# Mutating a minibinder against a fungal RNase III domain protein

The binder covered a patch of helices and loops on an RNase III domain-containing protein from Orbiliaceae. This surface mixes basic side chains with serines, threonines and a few hydrophobic footholds. All structures here were computed, and every outcome reflects a prediction about the interface rather than a measured affinity.

Target sequence: MVDQAKIESIIGYHFQSVSLLTEALEAAGRAVTHETEGGMDGNKRLALVGDAILTLIHVDLWYPSEKDREIAQDAIRKDTSNINLQRLAEHLGITEEVLPNPSQKSLGRIPKTTAASTMEALLAAVWLDSDKDFEKVREVARNMGVTKHAA

Starting binder, 67 residues: SEQRRRDELNVEHILDNMGDADTAEDMRKVIAGIDEMGIKDPALLAYAKRRAYRMLAEQEAIERAQQ

Computed backbone of the complex, before any changes:
Amino acid sequence: MVDQAKIESIIGYHFQSVSLLTEALEAAGRAVTHETEGGMDGNKRLALVGDAILTLIHVDLWYPSEKDREIAQDAIRKDTSNINLQRLAEHLGITEEVLPNPSQKSLGRIPKTTAASTMEALLAAVWLDSDKDFEKVREVARNMGVTKHAA
Amino acid sequence: SEQRRRDELNVEHILDNMGDADTAEDMRKVIAGIDEMGIKDPALLAYAKRRAYRMLAEQEAIERAQQ
């Protein structure tokens, strides 16, 4: 069971679907030992959506600035790196709420690839739960710190 | 098959966790949990363990060289 209130407070969004929030917090492989919303992939399908949304947010902010393309590419690289997303997830307390697979339980912490996919998946969950409200998703991304280097 | 695909995904998840481990100690912790990942095919399980122990040995050598 996920701590919905904690995540909602962290990201500034109120979910209508607990199922989407739960899927976003599932590590790949969680399904080995538990019934899951995301199956064996956990949150990886949501993370694919969230990765695209993060890129869109960055270039949407960059395009009116008329700056060189390299500026947008560098900002995306910095904000969406696994290291940066892991650091943000840990700082915000999101990694504490991830539903781990057995290998991660044995490890005793959430590794950076899972931490990063969880950040992206939460953004995708907001996108889907809000019926694709781009302005809301952009606000949540800002709250999560994943647009720090955006134009 | 469905079971083979499930086993292959769990091998992948184990190796992803190994790649994200920063130290030999963390790699040993990942390895200790391999049997809990539910791989049914003995050849795939052996493969996962062989790959994981190879990665551990490489990391151990790096850490010895840094002492």

In the starting model, the binder's first helix ran past target Met40, Lys44 and Thr113, while its second lay along the target stretch from Asn101 to Arg109. Each variant was compared with the parent sequence, the best design up to that point.

## K40E

K40E was predicted to destabilize the complex and was dropped. Binder Lys40 sat in a loop with no persistent target contact, yet the variant could not be placed reliably. The contacts do not explain why this charge reversal mattered.

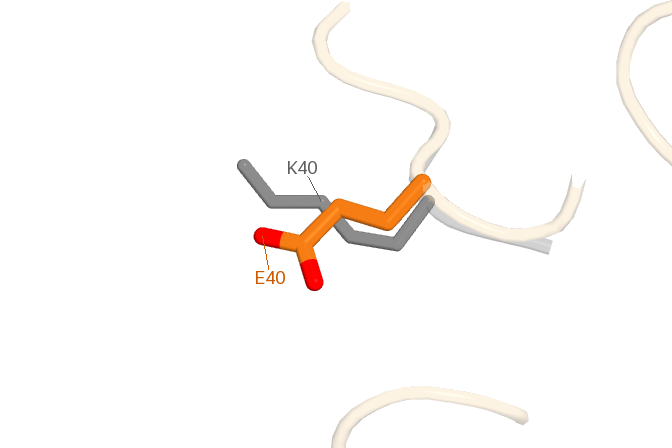
K40E, with the old side chain gray and the new one orange; target residues, otherwise blue, are too distant to appear. Throughout, dashed lines are the polar contacts of just the one model drawn; the discussion ignores those that don't recur across predictions.

## H13A+D16E

H13A+D16E was expected to enhance affinity greatly and became the parent sequence. In helix 1, His13 had rested against target Ala28 and Gly29 and hydrogen-bonded to the Met40 backbone, whereas alanine only grazed Ala28 and Asn101. Glu16 kept the aspartate's salt bridge to target Lys44 and, being one methylene longer, also reached Thr113. Elsewhere, binder Asp22 lost its salt bridge to target Lys112, and binder Gly33 its hydrogen bond to Ser106. Longer reach or relieved crowding may have outweighed these losses, but this variant could not separate the two.

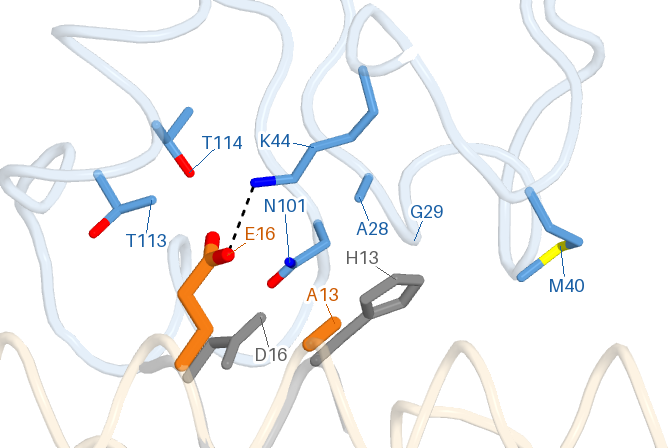
H13A+D16E beside target Ala28, Gly29, Met40, Lys44, Asn101 and Thr113.

## E16L+K29S

With E16L+K29S, the modelled interaction got much weaker, and no dependable binding mode emerged. Leucine could not pair with target Lys44, and serine in helix 2 lacked the long chain that Lys29 had laid against target Leu107. Either loss could have been responsible.

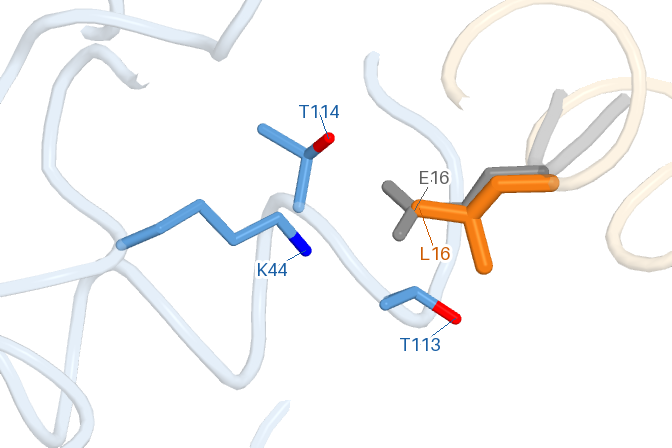
E16L, overlaid on the parent's pose, near target Lys44, Thr113 and Thr114.

## D20E

D20E was predicted to bind far worse. In helix 1, Asp20 had nestled against target Pro111, Lys112 and Thr113, hydrogen-bonding to the threonine's backbone and side chain. Glutamate kept the charge but left the binder's position uncertain, suggesting that this site needed the shorter side chain.

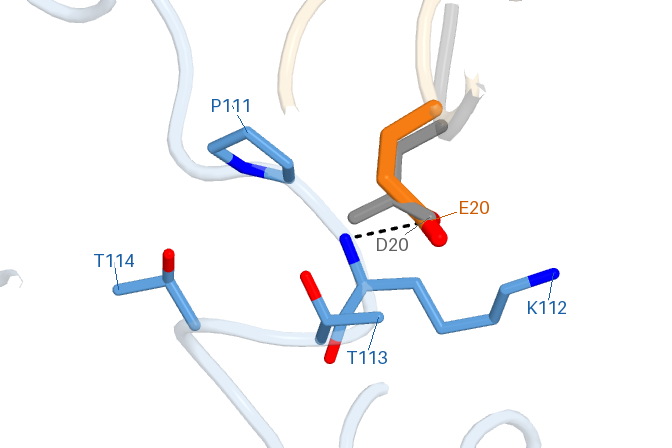
D20E beside target Pro111, Lys112, Thr113 and Thr114.

## L9I+A13L

The helix 1 pair L9I+A13L was expected to reduce affinity. Both positions had only brushed the target; now Ile9 packed against its Met40 and Leu13 against its Ala28. However, binder Asn17 lost its hydrogen bond to target Gln104, and binder Glu36 its contact with Pro102. The new packing may have nudged the binder away from those partners.

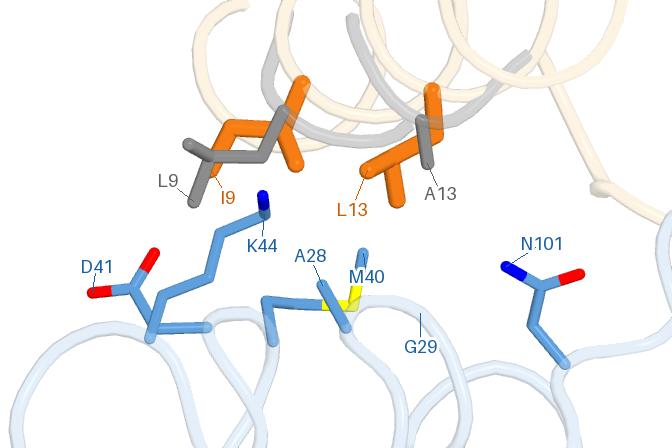
L9I+A13L near target Ala28, Met40, Asp41 and Asn101.

## E16I+D20I

E16I+D20I was predicted to be very harmful and gave no credible docking. Isoleucine can make neither the salt bridge to target Lys44 nor the hydrogen bonds to Thr113, so those polar groups probably went unsatisfied.

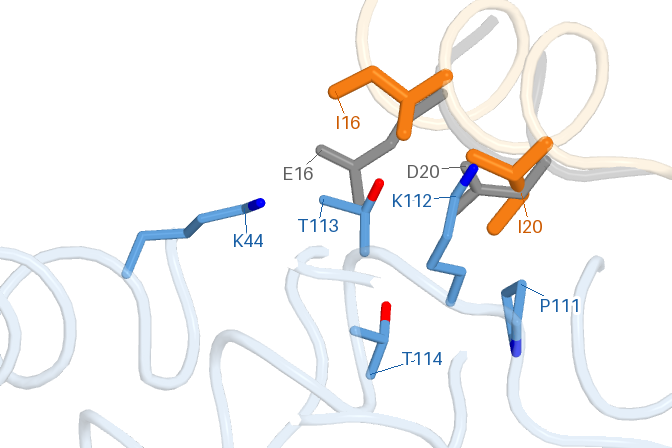
E16I+D20I, superimposed on the parent's pose, with target Lys44 and Pro111 through Thr114.

## E16Y+D20K

At the same positions, E16Y+D20K was predicted to destabilize the complex severely. The binder found no well-defined placement. Both carboxylates were gone, and the new lysine plausibly clashed in size and charge with the site beside target Lys112.

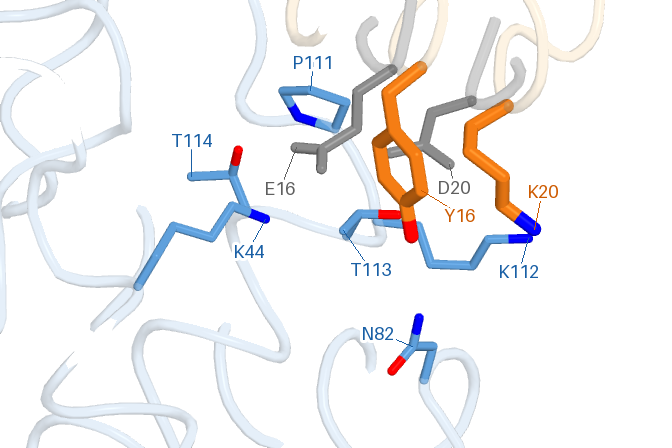
E16Y+D20K, laid onto the parent's pose, near target Lys44, Asn82, Lys112 and Thr113.

## D20Q

D20Q was expected to reduce affinity sharply, and its modelled position was unreliable. Glutamine can hydrogen-bond, but it is neutral and longer than aspartate, and presumably could not reproduce the fit against target Thr113.

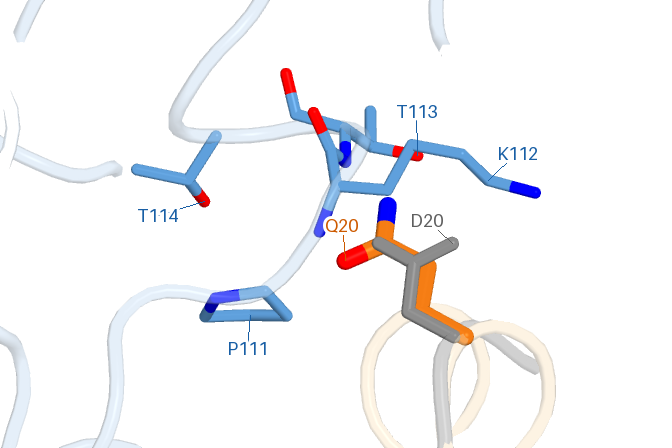
D20Q, overlaid on the parent's pose, beside target Pro111 through Thr114.

## M27R+E36D

M27R+E36D, both in helix 2, was predicted to stabilize the complex and was carried forward. Neither methionine nor arginine at position 27 engaged the target consistently, and Asp36 leaned on target Pro102 as glutamate had. Binder Asp22 even lost its salt bridge to target Arg109. The contacts leave the gain unexplained, and neither mutation can be credited alone.

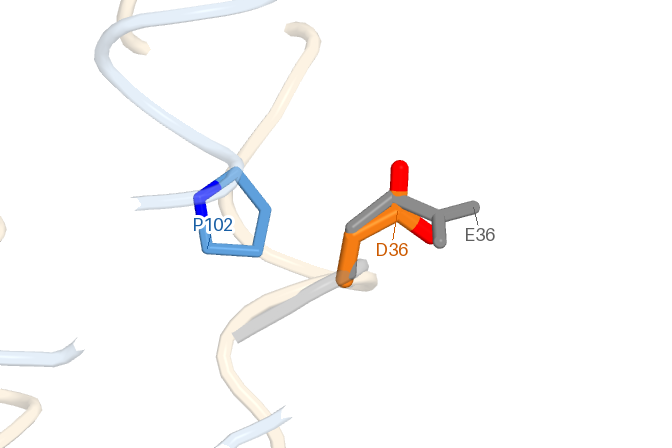
E36D next to target Pro102.

## A13M+N17R

A13M+N17R was predicted to bind far worse than the new parent sequence. Ala13 had scarcely touched the target, while Asn17 had hydrogen-bonded to target Ser103 and Gln104. No trustworthy complex resulted, perhaps because long side chains on successive helical turns overcrowded this spot.

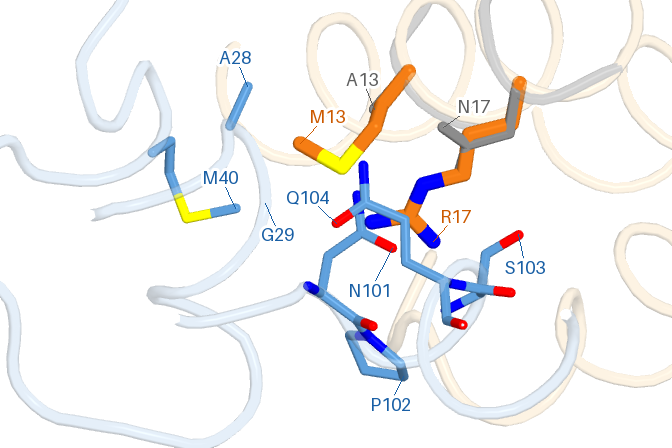
A13M+N17R, superimposed on the parent's pose, near target Ala28, Met40 and Asn101 through Gln104.

## E16D

The reversion E16D made the modelled interaction much weaker. Aspartate still paired with target Lys44 but no longer reached Thr113. New bonds from binder Glu12 to target Lys44, and from binder Asp20 to the target's Lys112 backbone, did not compensate. This single change showed that glutamate itself mattered in this background, probably because it spanned both partners.

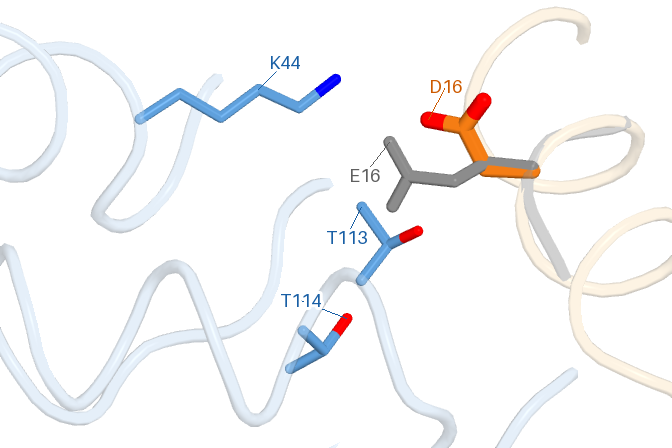
E16D with target Lys44, Thr113 and Thr114.

## M37R

M37R was predicted to be strongly harmful. In helix 2, Met37 had lain across target Asn101, Pro102 and Ser103; with arginine, the binder could not be positioned with any certainty. A long, charged side chain may have been hard to accommodate against this neutral patch.

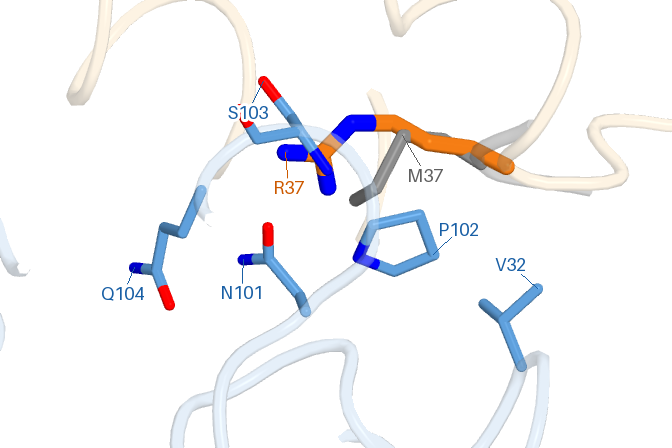
M37R, laid onto the parent's pose, near target Val32 and Asn101 through Gln104.

## R6M+E16Q

R6M+E16Q was expected to reduce affinity substantially. In helix 1, Met6 touched target Met40 as arginine had. Gln16 retained the contact with target Thr113 but lost the salt bridge to Lys44, which paired with binder Glu12 instead. The missing charge at position 16 was the likelier cause, though R6M could have contributed.

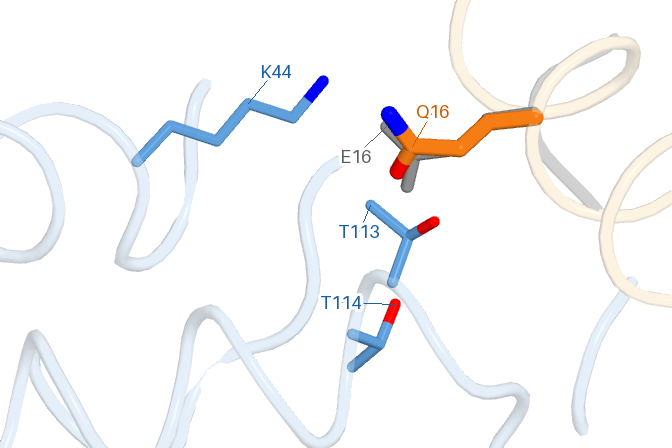
E16Q beside target Lys44, Thr113 and Thr114.

## E16S+N17Y

E16S+N17Y was predicted to destabilize the complex greatly, leaving no convincing arrangement. Serine lacked the charge and reach that had served target Lys44 and Thr113, and tyrosine was probably too bulky to replace asparagine beside target Ser103 and Gln104.

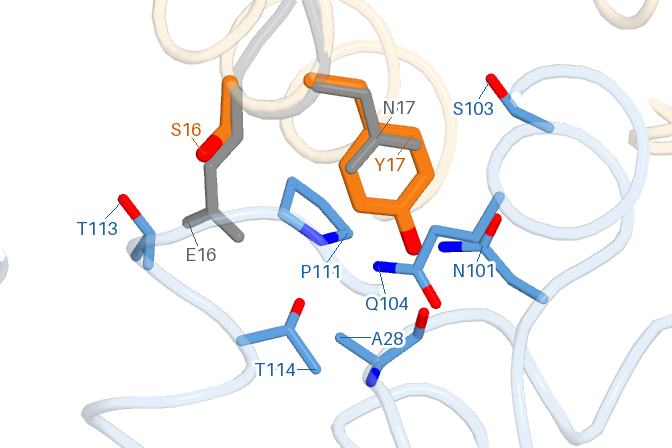
E16S+N17Y, overlaid on the parent's pose, near target Asn101, Ser103, Gln104 and Thr113.

## R6K+E16R

For R6K+E16R, the modelled interaction got far weaker, and the binding geometry was unresolved. Lysine kept the charge at position 6, which had contacted target Met40. Arg16 was the more suspect change, since it put a positive group where glutamate had paired with target Lys44.

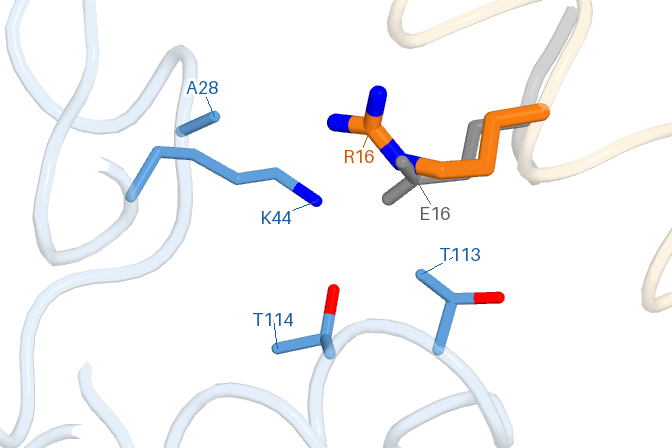
E16R, superimposed on the parent's pose, with target Ala28, Lys44 and Thr113.

## M37H

M37H was predicted to be helpful and was kept. Histidine preserved methionine's packing against target Asn101, Pro102 and Ser103 and added hydrogen bonds to the serine's backbone and side chain. Binder Leu9 and Asn10 replaced Arg6 against target Met40, while binder Asn17 gave up its bond to Ser103. The compact ring probably suited this polar patch by offering hydrogen bonds without arginine's length or obligatory charge.

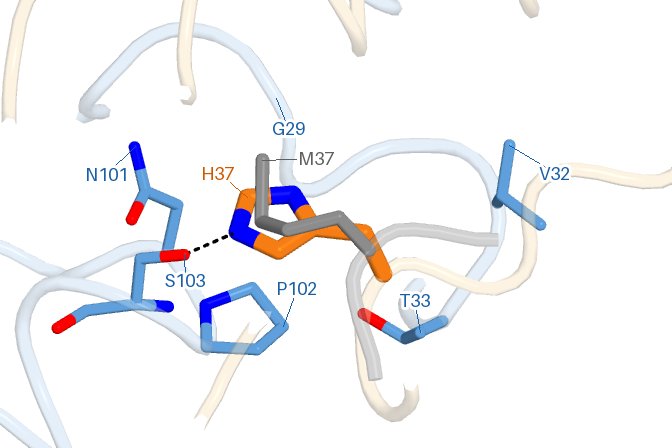
M37H among target Val32, Thr33, Asn101, Pro102 and Ser103.

## H13A+D16E+M27R+E36D+M37H

The best design combined these mutations. It was predicted to bind far better than the start, with a confidently modelled interface.

Final sequence: SEQRRRDELNVEAILENMGDADTAEDRRKVIAGIDDHGIKDPALLAYAKRRAYRMLAEQEAIERAQQ

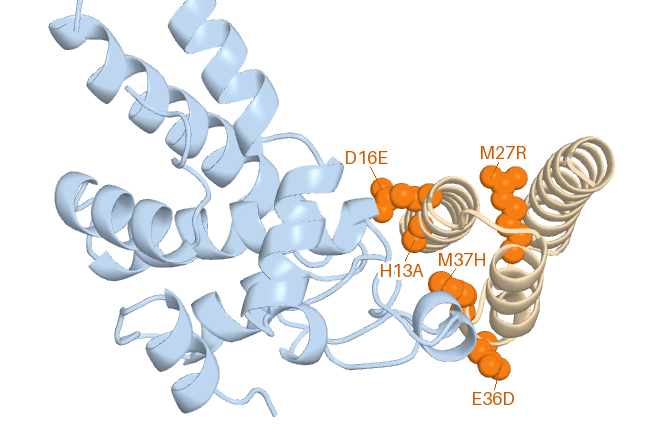
The final complex, with the target pale blue, the binder pale orange and side chains that differ from the start as orange spheres.

## What this target wants from a binder

On helix 1, the predictions favored acids of particular lengths: glutamate at position 16 to span target Lys44 and Thr113, and aspartate at 20 to hydrogen-bond with Thr113. Every variant that replaced either was predicted to bind far worse, even when the charge was conserved. Alanine at 13 and asparagine at 17, the latter bonding to target Asn101 and Gln104, fared better than bulkier residues, although these were tested only in pairs. Binder Leu9 and Asn10 covered target Met40.

On helix 2, the predictions favored histidine at 37, which both packed and hydrogen-bonded against target Ser103. Binder Asp26, Lys29 and Val30 surrounded target Leu107, Asp26 also paired with target Arg109, and the backbone at 29 and 33 bonded to target Ser106, though none of these was tested alone. Binder Arg27 and Asp36 were favored only as a pair.

The changes to avoid, on these predictions, were resizing or removing the acids at 16 and 20, adding bulk around 13 and 17, and placing arginine at 37 or glutamate at 40.